Reading an antibody interface on a CdiI immunity protein domain

The surface this antibody Fv covers is a patch of helices and adjoining loops, where aromatic and small hydrophobic side chains lie among acidic and basic ones. It belongs to a CdiI immunity protein domain-containing protein from Nocardioides, and the sequence may be just one domain of that protein.

Target: MPHSDSRNGATQNLKHLIVAYFYEAWDEYEYSSWEEAVDDFVRRSPDMAPLVPSEIDTVLAEDQSDSELDDHLVSFGFSYSPPEGDRAWLLAVRDRIVEQRADA

Starting binder: VH: QVQLQQSGAELVKPGASVKLSCKASGYDSIRHYIHWVKQRPGQGLEWIGEIFTYDGYTNYNQIFEGKATLTVDKSSTTAYLQLSSLTSEDSAVYYCARSQGPGGALIYWGQGTSVTVSS VL: DIVMTQSPSSLTVTAGEKVTMTCKSSQSLYFSSKGKYALTWYQQIPGQPPKLLIYWASTRESGVPDRFTGSGSGTDFTLTISSVQAEDLAVYYCQNFLTPPLTFGVGTKLELK

The two are predicted to dock like this:
């Protein structure tokens, strides 16, 4: 019964996207834009990517203020400061992942 | 510079298990995938799977599910490949490798670990 | 799964000759966000681990001599060595890195006469 343990959290796939693709110097390392990084995640993690849109919805519902949301993403190691703010950015990420799945 | 140091050769009996290690040094980041690749004598390369060192997320080639188990010790920067229920088909050199970034090609390779399964 | 087919299985050439080997994927390796093909070439000298040569079909890794050229598109890719040298005796592998599983071709062995 080890793998169904709820200790992994409801946002583990979103956390993986942030930790792996949006860490310190993410935009100096491999990616010229956040869109490119997200698309690369979708390409490489087809089992995780479909789960991220609902995890984004969960985080946005739980973190009602912008400062709560910002602190939550920073706790994942988030090293991007979207000019539109984290809330609008997460919605854009969600929409981009959903759109790519529809194109399949 | 990134270096991947693999554990020494293994001589094991059929039906046993073995655990191979891949220790990384010279890291500029702890956020990367370690890949494992099998090569039987005189044969080509087979991708076993990958593990993300930060959170232990794994992705397996389905032909190795049940055979291979990937784990990581983040604090020692060491990845592990465990092979179970060994048969002669598991006799091979096993490589660990790492890309520059999360989606890149395999730039850094360990020296390989030879596993010989003999009755 | 994406199947990678390499040809020929072996080549025997004279030093200084140009060699060409091919890699064919069972489906397109195009990644539209980069506008490139997710195809990698490796060199494996006997007794050594594989070494990265070319990624994104045509980008040469740092330190790889310019006699190595990757080309191709869609499902058809080519590795060319413009003037083979003794240190180029190896097996050459292509790999899909578009989506998992990240499958390899069976390799092309390069030998000198």
């Amino acid at each position: 019964m080890p793998h169904s343990d709820s200790r992994n959290g409801a946002t583990q796939n979103l956390k993986h996207l942030i930790v792996a693709y949006f860490y310190e110097a993410w935009d100096e390392y491999e990616y010229s834009s956040w869109e490119e990084a997200v698309d690369d995640f979708v390409r490489r993690s087809p089992d995780m990517a479909p789960l991220v849109p609902s995890e984004i919805d969960t985080v946005l519902a739980e973190d009602q203020s912008d400062s709560e949301l910002d602190d939550h993403l920073v706790s994942f190691g988030f090293s991007y400061s979207p000019p539109e703010g984290d809330r609008a950015w997460l919605l854009a990420v969600r929409d981009r992942i959903v759109e790519q799945r529809a194109d399949a | 510079q990134v270096q991947l140091q693999q554990s020494g050769a293994e001589l094991v009996k059929p039906g046993a298990s073995v655990k191979l290690s891949c220790k990384a040094s010279g890291y500029d980041s702890i956020r990367h995938y370690i890949h494992w690749v099998k090569q039987r004598p005189g044969q080509g390369l087979e991708w076993i799977g990958e593990i993300f060192t930060y959170d232990g997320y794994t992705n397996y080639n389905q032909i190795f599910e049940g055979k291979a188990t990937l784990t990581v010790d983040k604090s020692s920067t060491t990845a592990y490949l465990q092979l179970s229920s060994l048969t002669s088909e598991d006799s091979a050199v096993y490589y660990c490798a790492r890309s520059q970034g999360p989606g890149g090609a395999l730039i850094y390779w360990g020296q390989g670990t030879s596993v010989t399964v003999s009755s | 799964d994406i199947v990678m087919t390499q040809s020929p299985s072996s080549l025997t050439v004279t030093a200084g000759e140009k060699v060409t080997m091919t890699c064919k994927s069972s489906q397109s390796l195009y990644f539209s966000s980069k506008g490139k093909y997710a195809l990698t070439w490796y060199q494996q000298i006997p007794g050594q681990p594989p070494k990265l040569l070319i990624y994104w079909a045509s980008t040469r890794e740092s330190g790889v001599p310019d006699r190595f050229t990757g080309s191709g598109s869609g499902t058809d890719f080519t590795l060319t060595i413009s003037s083979v040298q003794a240190e180029d005796l190896a097996v050459y592998y292509c790999q899909n890195f578009l989506t998992p599983p990240l499958t390899f071709g069976v390799g092309t062995k390069l030998e000198l006469k």

Every structure and binding effect here is predicted by computation, not measured. Binder residues are marked heavy or light and numbered sequentially along each chain; unmarked residues belong to the target. Each variant is built on and compared with the baseline, the best design so far, beginning with the starting binder.

Problem: What does light p.Thr99Ser do in CDR-L3?

Solution: The variant ranks about level and is not kept. Both side chains only graze Arg43, so threonine's methyl group appears to contribute little.

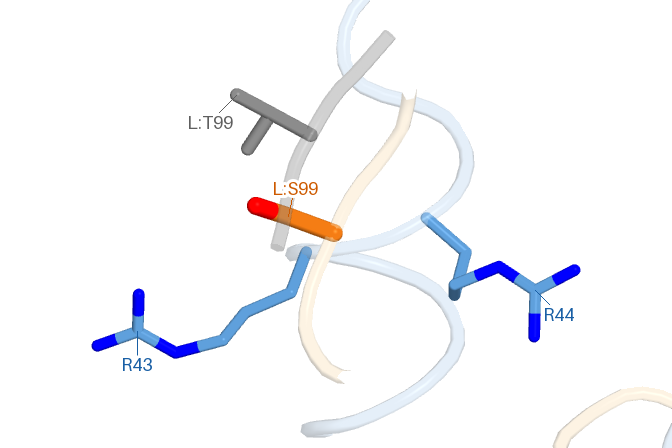
Light p.Thr99Ser beside target Arg43 and Arg44, with the old side chain gray, the new one orange and target residues blue. Here and below, any dashes link polar atoms that lie close in one sampled model; some don't hold up in repeat predictions, and the text doesn't count them.

Problem: How does light p.Phe31Leu + light p.Leu98Gln fare, in CDR-L1 and CDR-L3?

Solution: It ranks lower. Light Phe31 lies against Asp39, Asp40 and Arg43, whereas leucine reaches only Arg43, and light Ser33 loses its hydrogen bond to Asp39. Light Gln98 preserves the backbone bond to Arg43, making the lost ring the likelier cause.

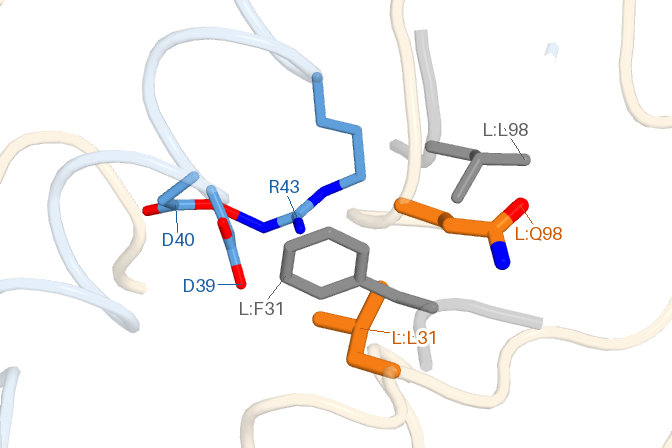
Light p.Phe31Leu + light p.Leu98Gln near target Asp39, Asp40 and Arg43.

Problem: What follows from heavy p.Arg31Asn in CDR-H1?

Solution: Predicted binding holds steady, and the baseline stays. The shorter asparagine keeps Val19 but gives up Tyr23. New hydrogen bonds, from heavy Tyr54 to Lys15 and from the heavy Gly103 backbone to Tyr31, may compensate.

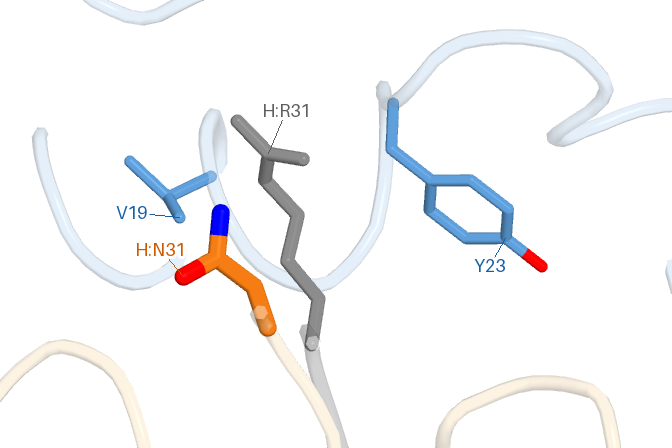
Heavy p.Arg31Asn near target Val19 and Tyr23.

Problem: What about heavy p.Pro102Leu + light p.Leu98Phe, in the CDR3 loops?

Solution: The ranking hardly moves, so neither is kept. Heavy Leu102 rests against Tyr21 and Tyr31 as proline does, adding backbone bonds to Glu30 and Arg44, while light Phe98 adds packing against Arg43. Heavy Arg31 and heavy Phe52 lose packing with Val19, perhaps cancelling the gains.

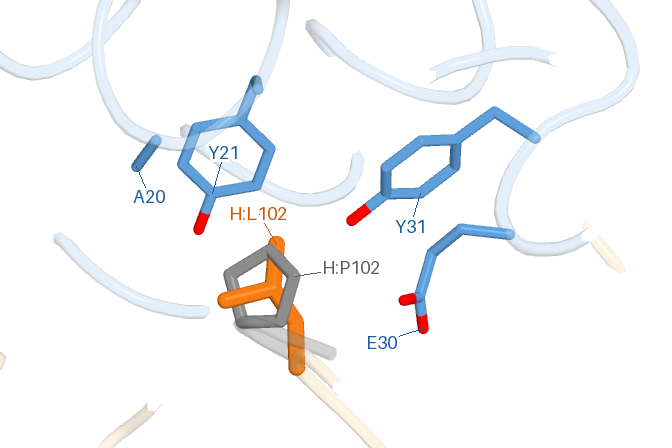
Heavy p.Pro102Leu among target Ala20, Tyr21, Glu30 and Tyr31.

Problem: How does heavy p.Tyr33Phe + heavy p.Asp55Asn compare, in CDR-H1 and CDR-H2?

Solution: The modelled interaction gets weaker. Both original residues hydrogen-bond to His16. Phenylalanine lacks the necessary hydroxyl, while asparagine keeps its bond but has no charge. Either loss could matter.

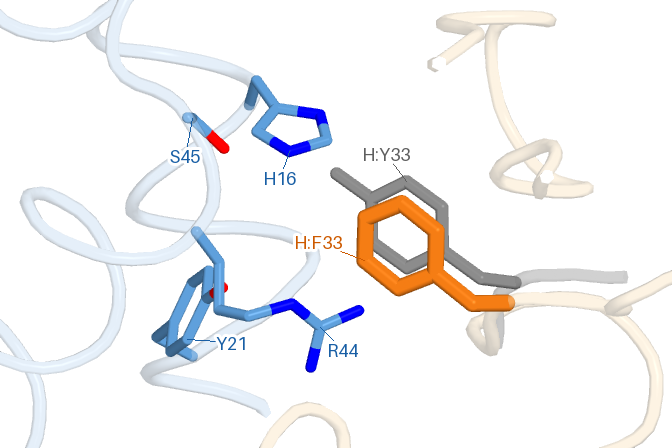
Heavy p.Tyr33Phe near target His16, Tyr21, Arg44 and Ser45.

Problem: What comes of heavy p.Glu50Gly + light p.Pro100Glu, in CDR-H2 and CDR-L3?

Solution: The pair is predicted to impair binding. Glycine removes the salt bridge from heavy Glu50 to Arg44, and the binder settles differently. Light Glu100 merely brushes Arg44, so the relocated acid apparently cannot replace that bridge.

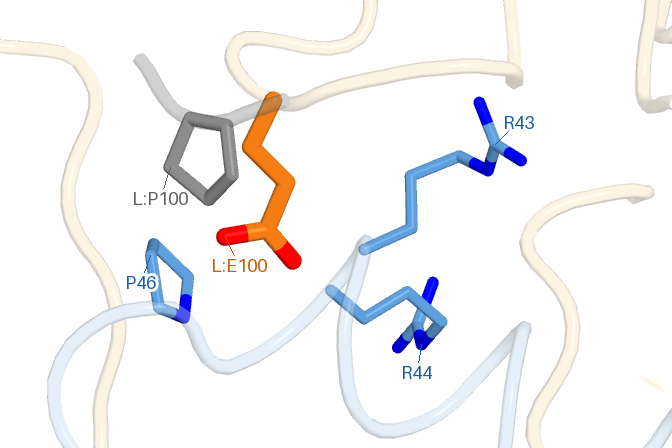
Light p.Pro100Glu near target Arg43, Arg44 and Pro46.

Problem: Where does heavy p.Gly103Pro + light p.Ser33Gly rank, in CDR-H3 and CDR-L1?

Solution: It ranks below the baseline. Proline meets Glu30, Tyr31 and Arg44, but the backbone bonds from heavy Gly103 and light Leu98 to Arg43 disappear. Light Gly33 trades serine's hold on Asp39 for a backbone bond to Ser32. The penalty cannot be assigned to either change alone.

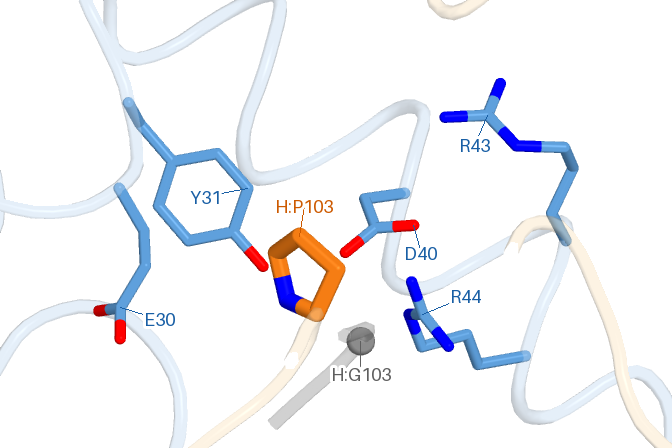
Heavy p.Gly103Pro among target Glu30, Tyr31, Asp40, Arg43 and Arg44.

Problem: What does heavy p.Gly101Pro + light p.Lys34Arg do to the same loops?

Solution: The modelled interaction is about the same, and the baseline stands. Proline exchanges a backbone bond to Glu30 for packing against Tyr21. Light Arg34 retains lysine's salt bridge to Glu36 and also bonds to the Glu30 backbone, so gains and losses may balance.

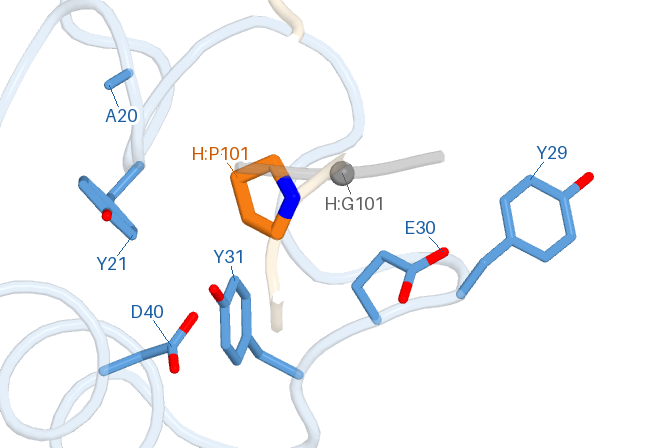
Heavy p.Gly101Pro near target Ala20, Tyr21, Tyr29, Glu30, Tyr31 and Asp40.

Problem: How does heavy p.Tyr57Phe + light p.Phe31Leu perform, in CDR-H2 and CDR-L1?

Solution: It ranks far lower. Without its hydroxyl, heavy Phe57 loses Asp47, though it keeps His16 and Met48 and touches Gln12. Light Leu31 again surrenders Asp39 and Asp40. The fall exceeds that of the earlier light Leu31 variant, suggesting that the hydroxyl matters.

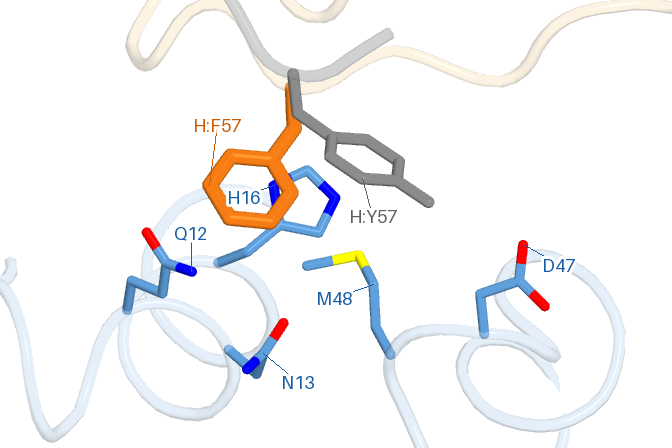
Heavy p.Tyr57Phe near target Gln12, Asn13, His16, Asp47 and Met48.

Problem: What is the effect of heavy p.Asp28Arg + light p.Leu98Gly, in CDR-H1 and CDR-L3?

Solution: Predicted binding weakens. Neither residue at heavy 28 makes lasting contact with the target. Light Gly98 loses the backbone bond to Arg43 that leucine, glutamine and phenylalanine all make, possibly because glycine loosens the loop.

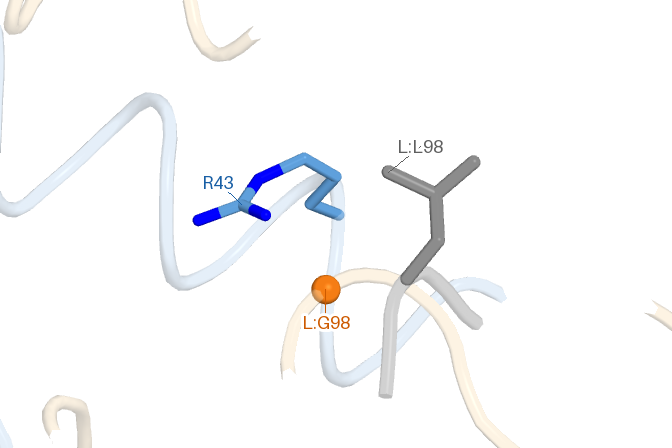
Light p.Leu98Gly beside target Arg43.

Problem: And heavy p.Phe52Tyr + light p.Pro100Lys, in CDR-H2 and CDR-L3?

Solution: This variant ranks lower. Heavy Tyr52 covers His16, Val19 and Ala20 just as phenylalanine does. Unlike proline, light Lys100 bonds to the Arg44 backbone, but it brings a positive charge near that arginine. Repulsion is a plausible cause, although heavy Arg31 also slips off Val19.

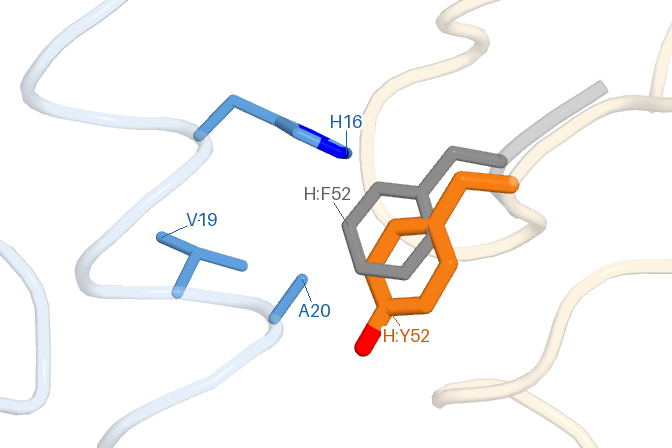
Heavy p.Phe52Tyr against target His16, Val19 and Ala20.

Problem: What does heavy p.Asp55Ser do alone in CDR-H2?

Solution: It is predicted to impair binding. Aspartate hydrogen-bonds to His16, which the shorter, neutral serine scarcely reaches. With no other change involved, the comparison points to the value of a carboxylate facing this histidine.

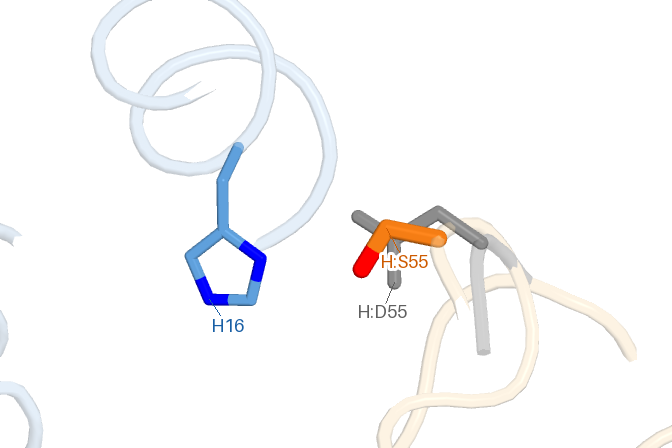
Heavy p.Asp55Ser beside target His16.

Problem: How does heavy p.Gln100Phe + light p.Phe31Arg turn out, in CDR-H3 and CDR-L1?

Solution: The modelled interaction gets much weaker. Heavy Phe100 gains packing against Tyr29. Light Arg31 forms a salt bridge with Asp40 but crowds the positive Arg43 and Arg44, while light Ser33 loses Asp39 and light Lys34 loses its bridge to Glu36. Disruption of CDR-L1 probably outweighs the gains.

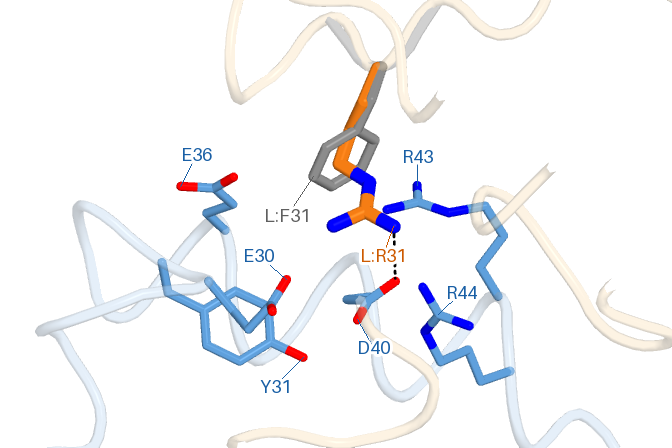
Light p.Phe31Arg near target Glu30, Tyr31, Glu36, Asp40, Arg43 and Arg44, with the old binder overlaid on the new pose.

Problem: What happens with heavy p.Gly103Gln in CDR-H3?

Solution: It ranks much like the baseline and is set aside. The backbone bond to Arg43 gives way to packing against Glu30 and Tyr31. There is evidently room for a long side chain, though this neutral one brings no net gain.

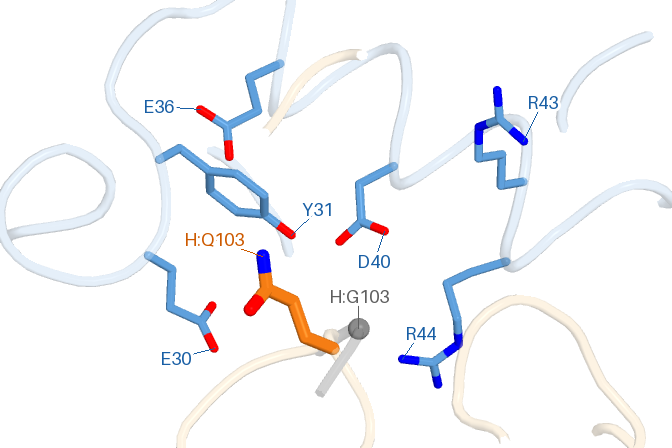
Heavy p.Gly103Gln among target Glu30, Tyr31, Glu36, Asp40, Arg43 and Arg44.

Problem: How does heavy p.Gly104Ser + light p.Lys36Arg fare, in CDR-H3 and CDR-L1?

Solution: It ranks higher and becomes the baseline. Heavy Gly104 only skims Glu30, whereas serine hydrogen-bonds to it through both backbone and side chain. Light Lys36 has no stable partner, but arginine's broad guanidinium bridges to Glu36 and bonds to the Glu30 backbone. Heavy Tyr57 also gains Ser45, while CDR-L1 lets go of Asp39. Either change, or both, could explain the gain.

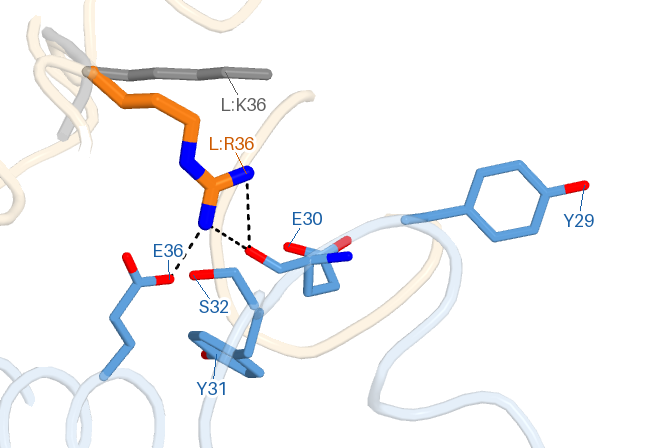
Light p.Lys36Arg near target Tyr29, Glu30, Tyr31, Ser32 and Glu36, with the old binder overlaid on the new pose.

Problem: What does heavy p.Gly103Arg do in CDR-H3?

Solution: It is predicted to improve binding and is carried forward. Arginine keeps the backbone bond that glycine now makes to Glu30, lies along Glu30 and Tyr31, and forms a salt bridge with Asp40. That bridge, which glutamine could not offer on the earlier baseline, probably helps offset the nearby positive Arg43 and Arg44 and the loss of hydrogen bonds elsewhere, including that of heavy Tyr33 to His16. Heavy Gln100 also settles against Tyr23.

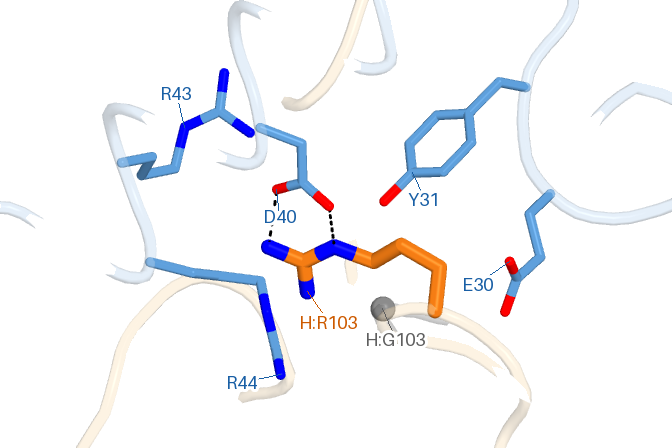
Heavy p.Gly103Arg among target Glu30, Tyr31, Asp40, Arg43 and Arg44.

Problem: What follows from heavy p.Gln100Arg + light p.Thr59Asn, in CDR-H3 and CDR-L2?

Solution: The variant ranks far lower. Heavy Arg100 abandons Tyr23 without finding another partner, and heavy Pro102 comes off Arg44. Light 59 stays clear of the target either way. A disturbed CDR-H3 seems likely, though the contacts hardly explain so large a drop.

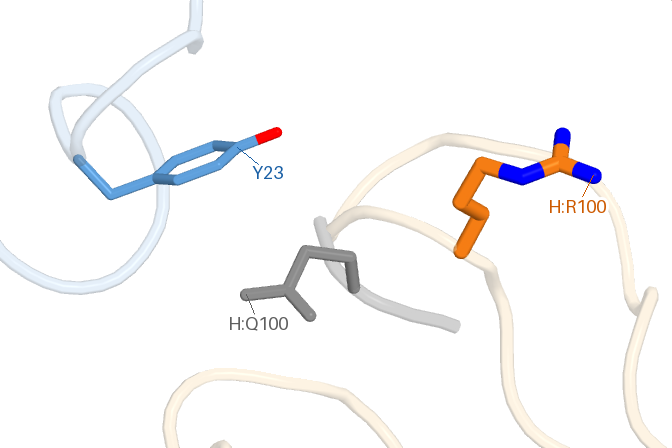
Heavy p.Gln100Arg near target Tyr23.

Problem: How does heavy p.Tyr57Thr + light p.Phe31Trp compare, in CDR-H2 and CDR-L1?

Solution: Predicted binding weakens sharply. Threonine bonds to His16 and still touches Met48, but forfeits tyrosine's hydrogen bonds and packing with Ser45 and Asp47. Light Trp31 keeps phenylalanine's partners, Tyr31, Asp40 and Arg43, so suspicion falls mainly on the missing tyrosine.

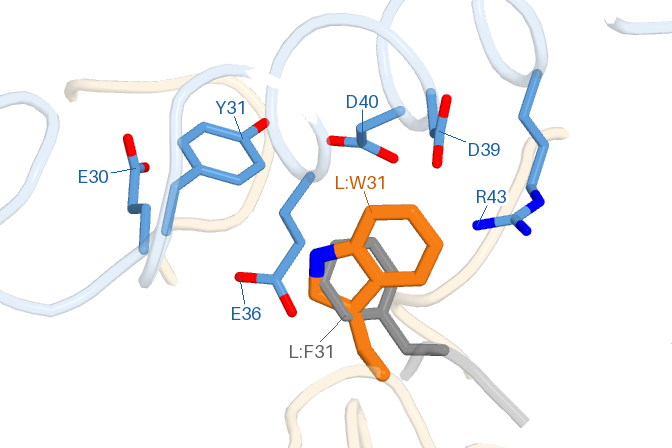
Light p.Phe31Trp near target Glu30, Tyr31, Glu36, Asp39, Asp40 and Arg43.

The best design overall carries heavy p.Gly103Arg + heavy p.Gly104Ser + light p.Lys36Arg. It ranks far higher than the starting binder, and its interface is predicted with confidence.

Final binder: VH: QVQLQQSGAELVKPGASVKLSCKASGYDSIRHYIHWVKQRPGQGLEWIGEIFTYDGYTNYNQIFEGKATLTVDKSSTTAYLQLSSLTSEDSAVYYCARSQGPRSALIYWGQGTSVTVSS VL: DIVMTQSPSSLTVTAGEKVTMTCKSSQSLYFSSKGRYALTWYQQIPGQPPKLLIYWASTRESGVPDRFTGSGSGTDFTLTISSVQAEDLAVYYCQNFLTPPLTFGVGTKLELK

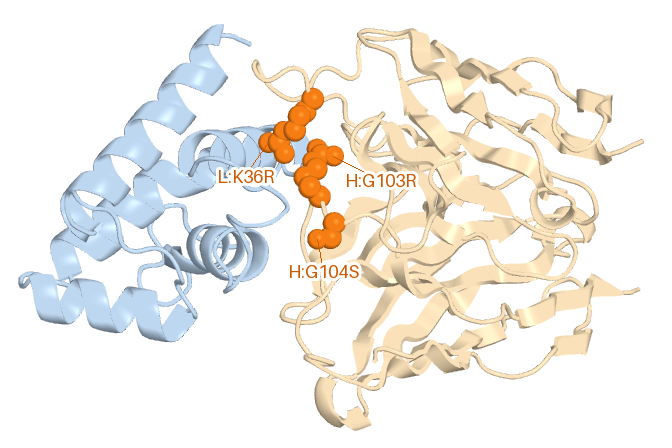
The final complex, with the target pale blue, the binder pale orange and side chains that differ from the start as orange spheres.

What does this target want from a binder? Around His16, the predictions favor aspartate at heavy 55, an aromatic ring at heavy 52 covering Val19 and Ala20, and tyrosine at heavy 57 reaching Ser45 and Asp47. They favor glutamate at heavy 50 opposite Arg44, and phenylalanine at light 31 across Asp40 and Arg43. The gains come at the acidic residues: arginine at heavy 103 for Asp40 and, tested only together, serine at heavy 104 for Glu30 and arginine at light 36 for Glu36.

The predictions argue against shortening heavy Asp55 to serine. Less certainly, because those changes come in pairs, they disfavor replacing heavy Glu50, heavy Tyr57, heavy Gln100 or light Phe31, and putting glycine at light 98. Positive charge near Arg43 and Arg44 needs care: it is favored at heavy 103, where it pairs with Asp40, but appears in lower-ranking variants at light 31 and light 100.